Q: What is the target?

A: PreQ(1) synthase from Archaea, or possibly one domain of it. The site is mostly helical, with hydrophobic patches bordered by charged residues and loops.

Q: The target sequence is: MKLIICGAVGYGGIERIRDLQEFLRENGYEVIDQFRDADYSYVEDFRDRAELSRKIIERDLKRIEDADVLILIADSPSFGASIEAFLFSMKGRTVIAYAENPARSPWSLAFARRICRNREELLKALKEMGKEEIRTIPNIWGEHEAEFIYENFGCICPVTGREDRARITIRYVPDEWLIEYESLDRYFRSFQNREIHHEAVVSEIFSEISKRISPRYLEVAGEFEERSGVRARIIKRGGQKNGI

The starting design, a 93-residue minibinder, is: SRRLLASAEGRNKGIDFRIEAYEEGDSLFVDLYFADDDGEWEKAFEFELADGRVFARAPSGSELRSPADPADARAFYQLLKLLGLDDIDLRRS

In silico complex, binder last:
């Protein structure tokens, strides 16, 4: 889980960012440093630096794209950082708003999954997100096929704002790692308040399991409750079943 | 007078948004709107490229422009790219 901290750079903002980066690293988190090579607070005029400025912007955007979680320092005005958080959330990734002081704009908070008012709340939020990860155990039983069925999956329809309910089926042929299946309940429950399309649900689950265990074969199926007379069954498959 | 270059509308986390890029005088503007609970557009952010610098402000009664901040330049460029305008010359005016 890679973190990035975004916020205003001026008026002491860079120091706040660096202090929070150091704090999170001291607590065992991987934090991307978008300022590693240079402090960009000096970019006040693009006229003489257009090629360099474009190059810097493109590099910083790539670093932001590497993050799993964006932490927005939301109590210090940063219109650009607020827009970066908005765009990050549009990609279906998690934004945490960090505000030690009252935030003056709703738009610095509007796209956050969680609002944290201090460092203790931030650590708690990050620890809870870590508990939502799929856990693994070593495969010491050789080749086999496993199937897990989760009956009570829920999320929020991004179009209607209403609850979507589904049955999630995972079939896989493990390689070196098994899914520790008791962790699946916490993982699936993390979707309950997320606005997400049916296809994105299945794709995200497929990608996460693939990342965690690198299976020889994986199938993820979502069977969603009826809407307007239509039931959806979304399936994603990858890899090769042994001998078939 | 104002010359519209591009616009886009969408929805994110249940909030409708609209982005507009336009020229006015010697400046290039990019505005971001969000719909309120009544479906009315509220201009949330205004970015201006003038004199080789990107300025940002909230239009709710403030005329103060923030000094150039790297995040403002990044956001301005990302919004232009979303509108298909990422080849615009940033050396304007």

How are mutations judged?

A: Each is made on the best design so far, the reference, and compared with it. Structures and binding effects alike are computed from a model of the interface, not measured.

Q: The binder's Leu32, on a strand, packs against the target's Ile83 and Phe86, and its helical Leu79 against Ile83. What do Leu32Asp and Leu79Met together do to affinity?

A: They reduce predicted affinity sharply, and the reference stays. The model cannot place this design with confidence. Burying aspartate's charge against hydrophobic side chains is a plausible cause, but neither mutation is tested alone.

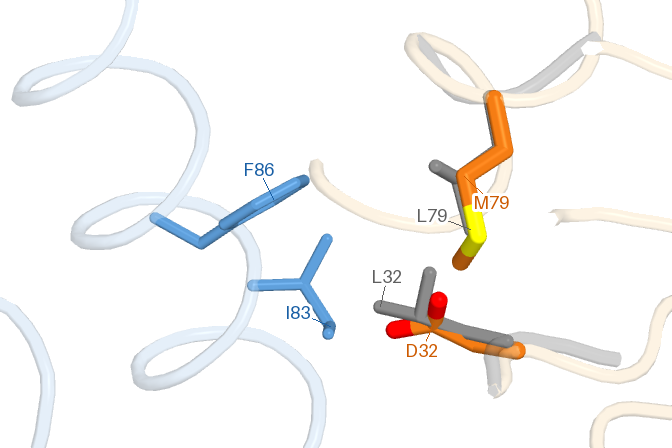
Leu32Asp and Leu79Met laid onto the earlier pose by the target's Ile83 and Phe86, with old side chains gray, new ones orange and target residues blue. These views use one predicted model apiece and draw its polar contacts as dashes; the text follows the consensus of the predictions, so the two can differ.

Q: The binder's helical Arg74 forms salt bridges with the target's Asp60 and Glu84. Does Arg74Met loosen the hold?

A: Yes, the predicted hold is weaker, so it is dropped. Methionine packs on the target's Asp60 and Leu61 but forms no salt bridges, and a backbone hydrogen bond to the target's Arg47 also goes. This acidic patch probably favors a positive partner.

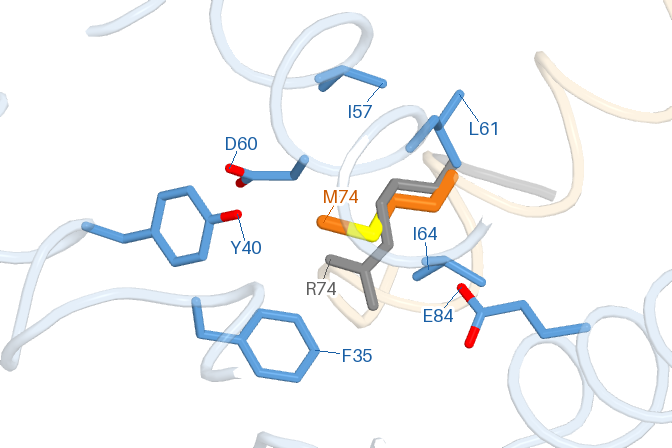
Arg74Met with the target's Asp60, Leu61 and Glu84.

Q: Tyr77, on the same binder helix, lies against the target's Ile57 and Leu61. Should I worry about Tyr77Lys?

A: No, predicted binding is about the same, and the reference stands. Lysine only grazes Ile57, suggesting that the ring's packing is dispensable here.

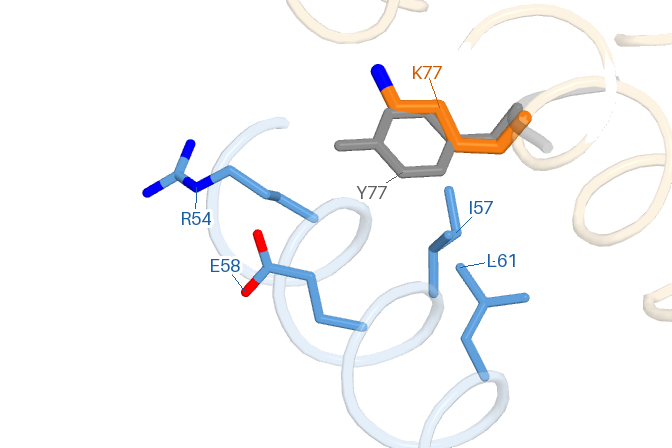
Tyr77Lys with the target's Arg54, Ile57, Glu58 and Leu61.

Q: The binder's neighboring Gln78 packs on the target's Leu61 and Leu87. How does Gln78Phe affect the thermodynamic favorability of binding?

A: It goes down in the prediction, so glutamine stays. No reliable pose emerges. Leucines might seem good company for phenylalanine, but a rigid ring may not fit where a flexible chain does.

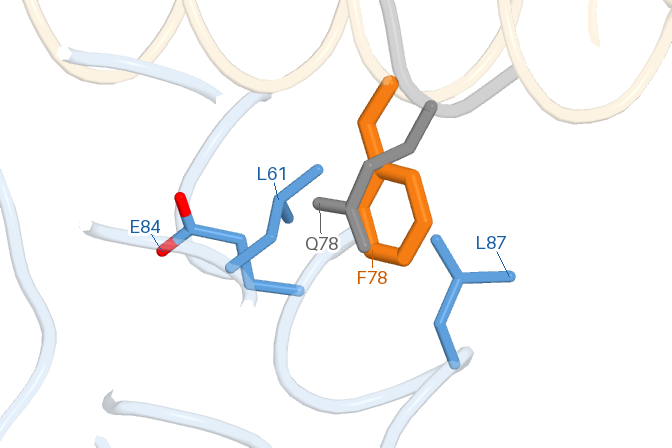
Gln78Phe with the target's Leu61, Glu84 and Leu87.

Q: The binder's Phe45, on a strand, touches the target's Phe79, Ser82, Ile83 and Trp107. I only have budget for improvements. Does Phe45Leu qualify?

A: It doesn't; predicted binding is flat. Leucine keeps Phe79 and Ile83 but loses the others, and the binder's Leu32 and Ala44 lose their packing too. A smaller hydrophobic side chain apparently suffices.

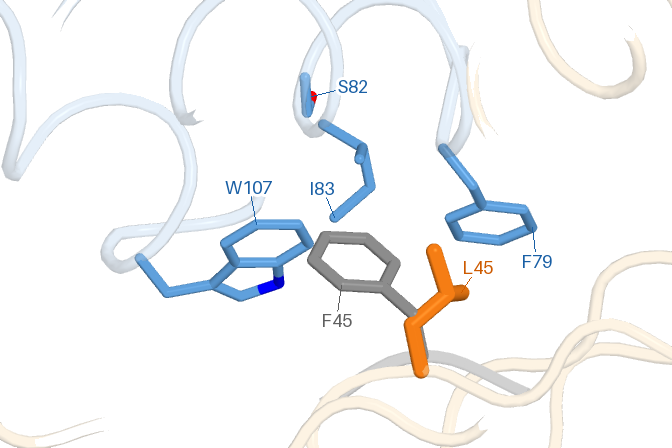
Phe45Leu with the target's Phe79, Ser82, Ile83 and Trp107.

Q: Arg11, on the binder's first strand, just brushes the target's Pro158 and Val159. What does Arg11Pro do to affinity?

A: It reduces predicted affinity and is set aside. Proline still brushes Val159, while the binder's Arg74 loses its salt bridge to Asp60. Proline lacks a backbone NH and may distort the strand, shifting residues that matter more.

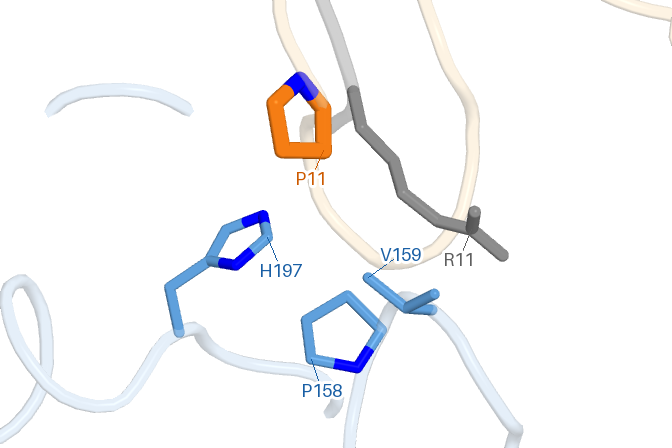
Arg11Pro with the target's Pro158, Val159 and His197.

Q: The binder's strand residue Phe17 packs on the target's Phe86 and Met90, and its helical Ala73 on Phe46. Do Phe17Tyr and Ala73Leu together loosen the hold?

A: No, the predicted hold is firmer, and this design becomes the reference. Tyr17 keeps the same partners, while Leu73 touches the target's Val43 and Ile57 as well as Phe46. The binder's Ile15 gains Trp107, though some contacts elsewhere go. Leucine may fill a hydrophobic space that alanine leaves empty, but the credit belongs to the pair.

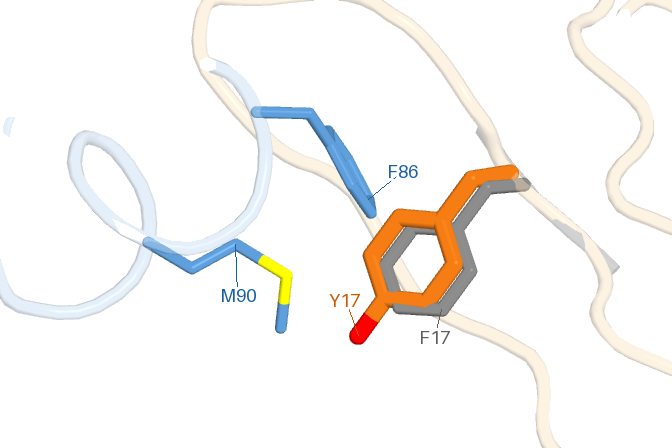
Phe17Tyr with the target's Phe86 and Met90.

Q: The binder's Asn12, on the first strand, hydrogen bonds to the target's Ser89 and the Phe86 backbone, and packs on Phe86, Met90 and Phe111. Is Asn12Leu cause for concern?

A: No, it seems to leave predicted binding alone, and is not adopted. Leucine packs on all those residues without the hydrogen bonds. Hydrophobic contact may make up for their loss.

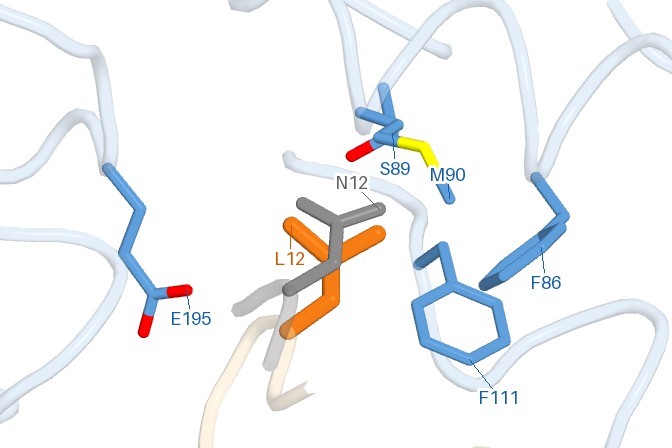
Asn12Leu with the target's Phe86, Ser89, Met90 and Phe111.

Q: Starting from that same asparagine and its contacts, how does Asn12His affect the favorability of binding?

A: It goes up in the prediction, giving a new reference. Histidine packs on the residues that leucine does, and also hydrogen bonds to the side chain and backbone of the target's Ser89. The binder's Phe47 picks up the target's Phe79. A polar ring probably suits this spot because it combines broad packing with hydrogen bonding.

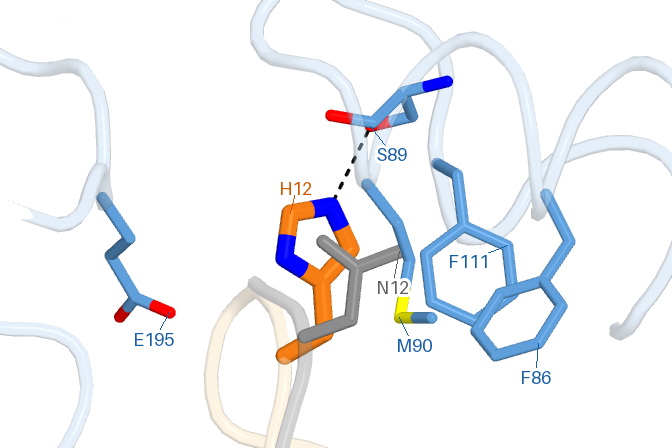
Asn12His with the target's Phe86, Ser89, Met90 and Phe111.

Q: In this reference, the binder's loop residue Asp51 has only a glancing contact with the target's Arg47. Does Asp51Asn earn a place in my budget?

A: It doesn't; computed binding is level. Asparagine meets Arg47 just as lightly, so the negative charge seems to contribute little.

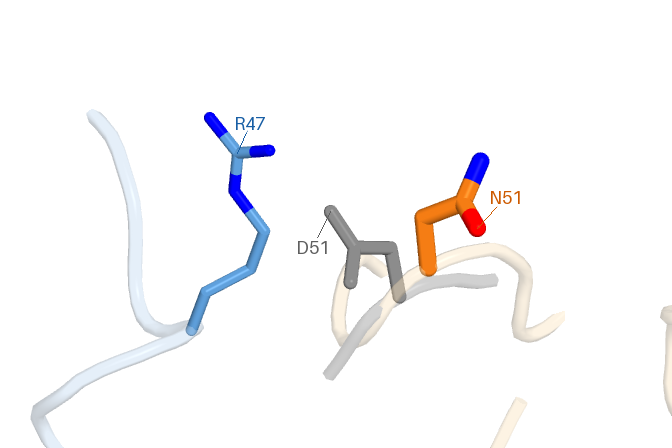
Asp51Asn with the target's Arg47.

Q: Ala71, early in the binder's helix, rests on the target's Gly80. What does Ala71Gln do to affinity?

A: It leaves predicted affinity about where it is, so alanine stays. Glutamine keeps Gly80 and hydrogen bonds to the target's Gly7 backbone. Backbone bonds to the target's Arg54 also appear, but some packing on Ile83 and Phe79 goes, so gains and losses may cancel.

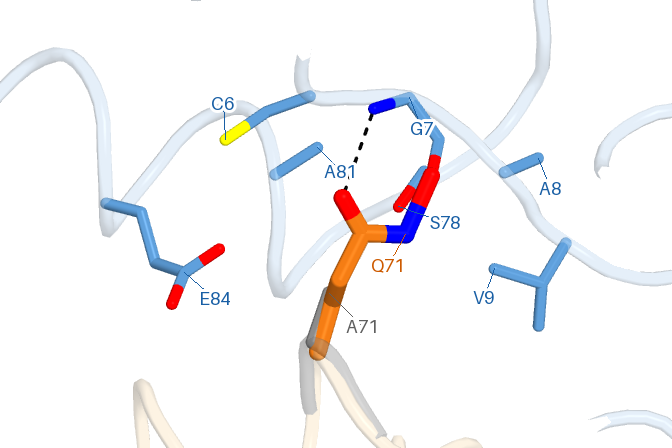
Ala71Gln with the target's Gly7, Val9, Ala81 and Glu84.

Q: With the binder's Ala71 still on Gly80, and its Gln78 on Leu61 and Leu87, do Ala71Tyr and Gln78Tyr together weaken the hold?

A: Yes, the predicted hold is far weaker, and both are discarded. Tyr71 reaches in among the target's Cys6, Gly7, Val9, Ile17 and Phe35 and hydrogen bonds to Gln34. Tyr78 keeps the leucines and hydrogen bonds to the target's Lys91. These extra contacts may reflect crowding more than fit. That would agree with Gln78Phe, though the blame cannot be divided.

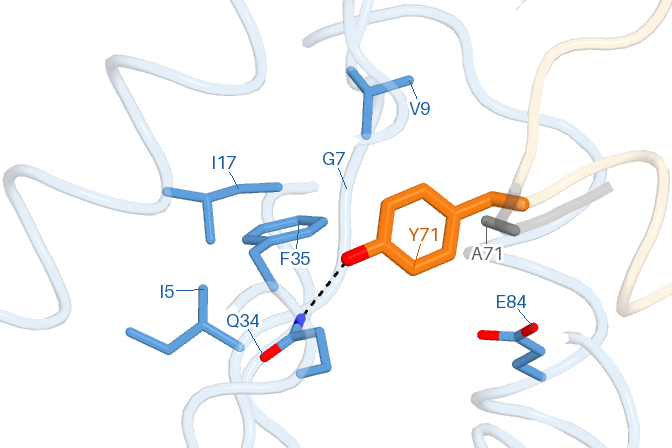
Ala71Tyr with the target's Gly7, Val9, Ile17, Gln34 and Phe35.

Q: The binder's Glu46, on a strand, scarcely meets the target's Phe79. Should Glu46Gln worry me?

A: No, predicted binding hardly moves, and the reference is unchanged. Glutamine is equally peripheral, and added contacts elsewhere with the target's Trp107, Val9 and Arg54 bring no clear benefit.

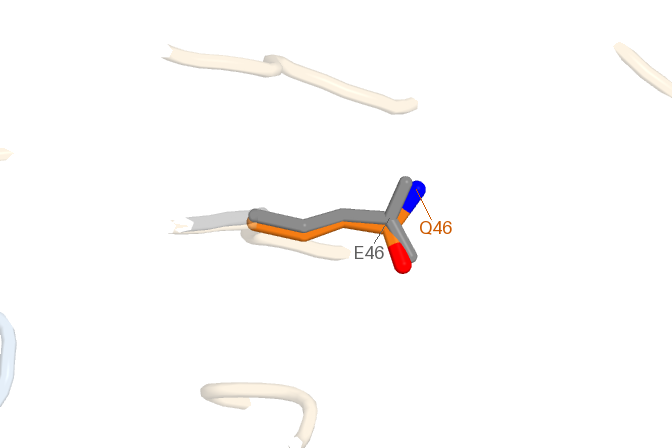
Glu46Gln, with no target residue near enough to be drawn.

Q: The binder's loop residue Lys13 packs on the target's Phe111 and makes a backbone hydrogen bond to Glu195, while its Tyr17 touches Phe86 and Met90. How do Lys13Phe and Tyr17Phe together affect the favorability of binding?

A: It is essentially unaffected in the prediction, so neither is kept. Phe13 retains Phe111 without the hydrogen bond, and Phe17 has the same partners as tyrosine. This hints that Leu73 matters more than Tyr17 in the earlier pair, although Lys13Phe could mask a loss.

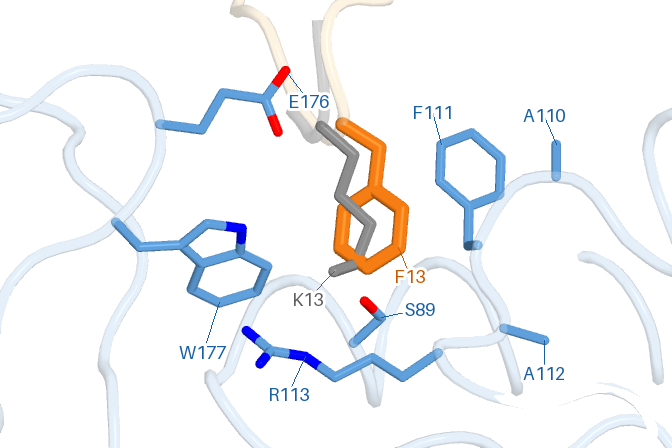
Lys13Phe, with the old binder laid onto the new pose, by the target's Ala110, Phe111 and Arg113.

Q: The binder's Ala35, on a strand, grazes the target's Trp107, and its loop residue Arg91 packs on Ala50. Is Ala35Trp with Arg91Met worth my budget?

A: It isn't; predicted binding is flat. Trp35 finds no lasting contact, and Met91 only skims the target's Phe46. The binder's Glu42 gains Trp107, but the mutated side chains appear too peripheral to help.

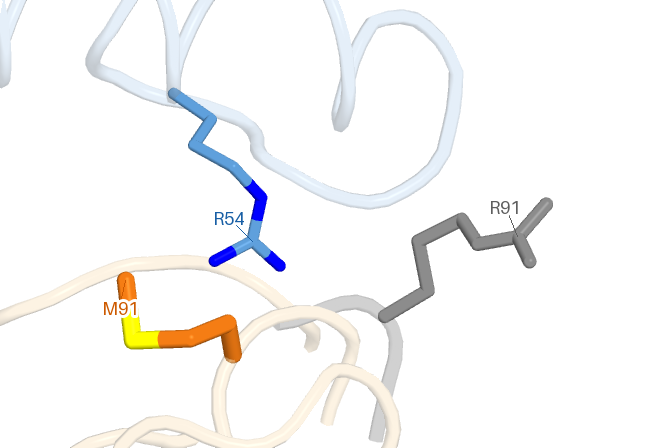
Arg91Met, with the old binder laid onto the new pose, by the target's Arg54.

Q: Ala56, on the binder's fifth strand, packs on the target's Phe79. What does Ala56Pro do to affinity?

A: It raises predicted affinity, and this design becomes the reference. Proline stays on Phe79. Elsewhere, the binder's Glu42 meets Trp107, its Gly52 forms a backbone hydrogen bond with the target's Phe46, and its Tyr77 bonds to Glu58. Arg74 lets go of Asp60 but keeps Glu84. Proline may stiffen a backbone already shaped to accept it, while presenting its ring to Phe79.

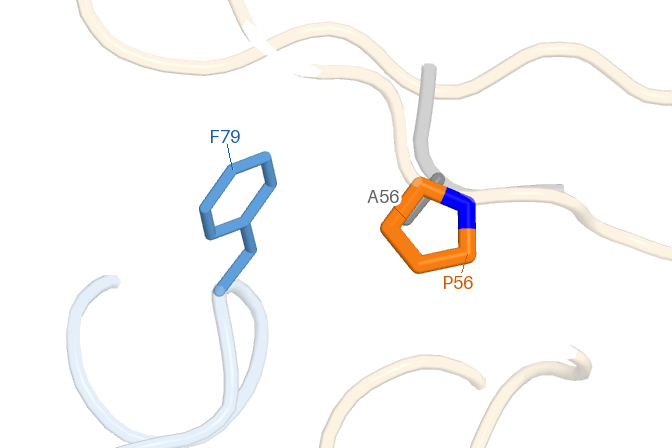
Ala56Pro with the target's Phe79.

Q: The binder's loop residue Asp87 lightly touches the target's Arg54. Does Asp87Tyr loosen the hold?

A: No, the predicted hold is much the same, and the reference stands. Tyrosine packs on the target's Arg54 and Ile57 and hydrogen bonds to Ser53, and the Asp60 salt bridge returns. Backbone bonds to the target's Phe46 and Arg54 disappear, however, perhaps offsetting the gains.

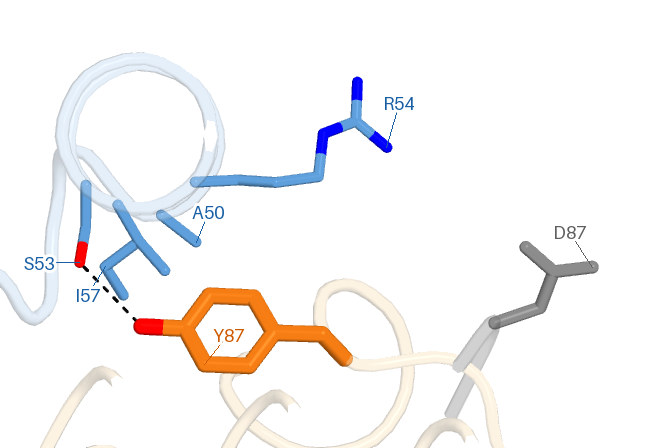
Asp87Tyr, with the old binder laid onto the new pose, by the target's Ala50, Ser53, Arg54 and Ile57.

Q: Which design is best overall?

A: The one carrying Asn12His, Phe17Tyr, Ala56Pro and Ala73Leu. It is predicted to bind far better than the start, with a confidently modelled interface.

Its sequence is: SRRLLASAEGRHKGIDYRIEAYEEGDSLFVDLYFADDDGEWEKAFEFELADGRVFPRAPSGSELRSPADPADLRAFYQLLKLLGLDDIDLRRS

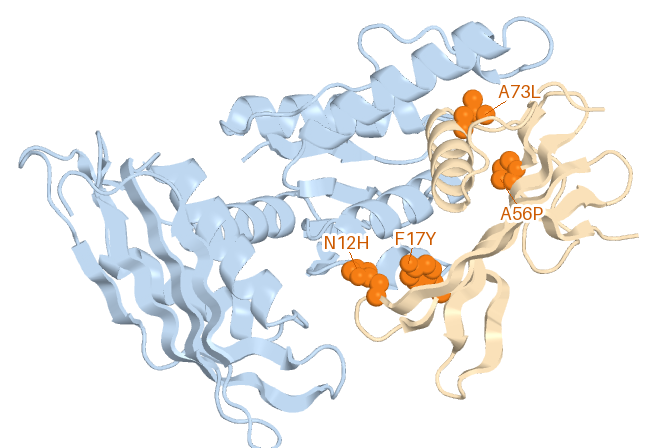
The final complex, with the target pale blue, the binder pale orange and side chains that differ from the start as orange spheres.

Q: What does this target want from a binder?

A: The predictions favor hydrophobic cover for the target's Phe79, Ile83, Phe86, Met90, Trp107 and Phe111. The binder supplies it through Ile15, an aromatic at 17, Leu32, Phe34, Phe47, Pro56, Leu79, and phenylalanine or leucine at 45. Binder position 12 does best with histidine, which both packs and hydrogen bonds to the target's Ser89.

On the binder's helix, they favor a positive Arg74 facing the target's Glu84, a flexible Gln78, and probably leucine at 73 against the target's Val43 and Phe46. Binder positions 46, 51, 77 and 87 tolerate the substitutions tried without a predicted gain.

They disfavor proline at binder position 11, loss of the charge at 74, and an aromatic ring at 78, whether phenylalanine alone or tyrosine paired with Tyr71. Charge in the hydrophobic patch, as with Asp32, is probably also best avoided. Extra contacts alone do not ensure better predicted binding.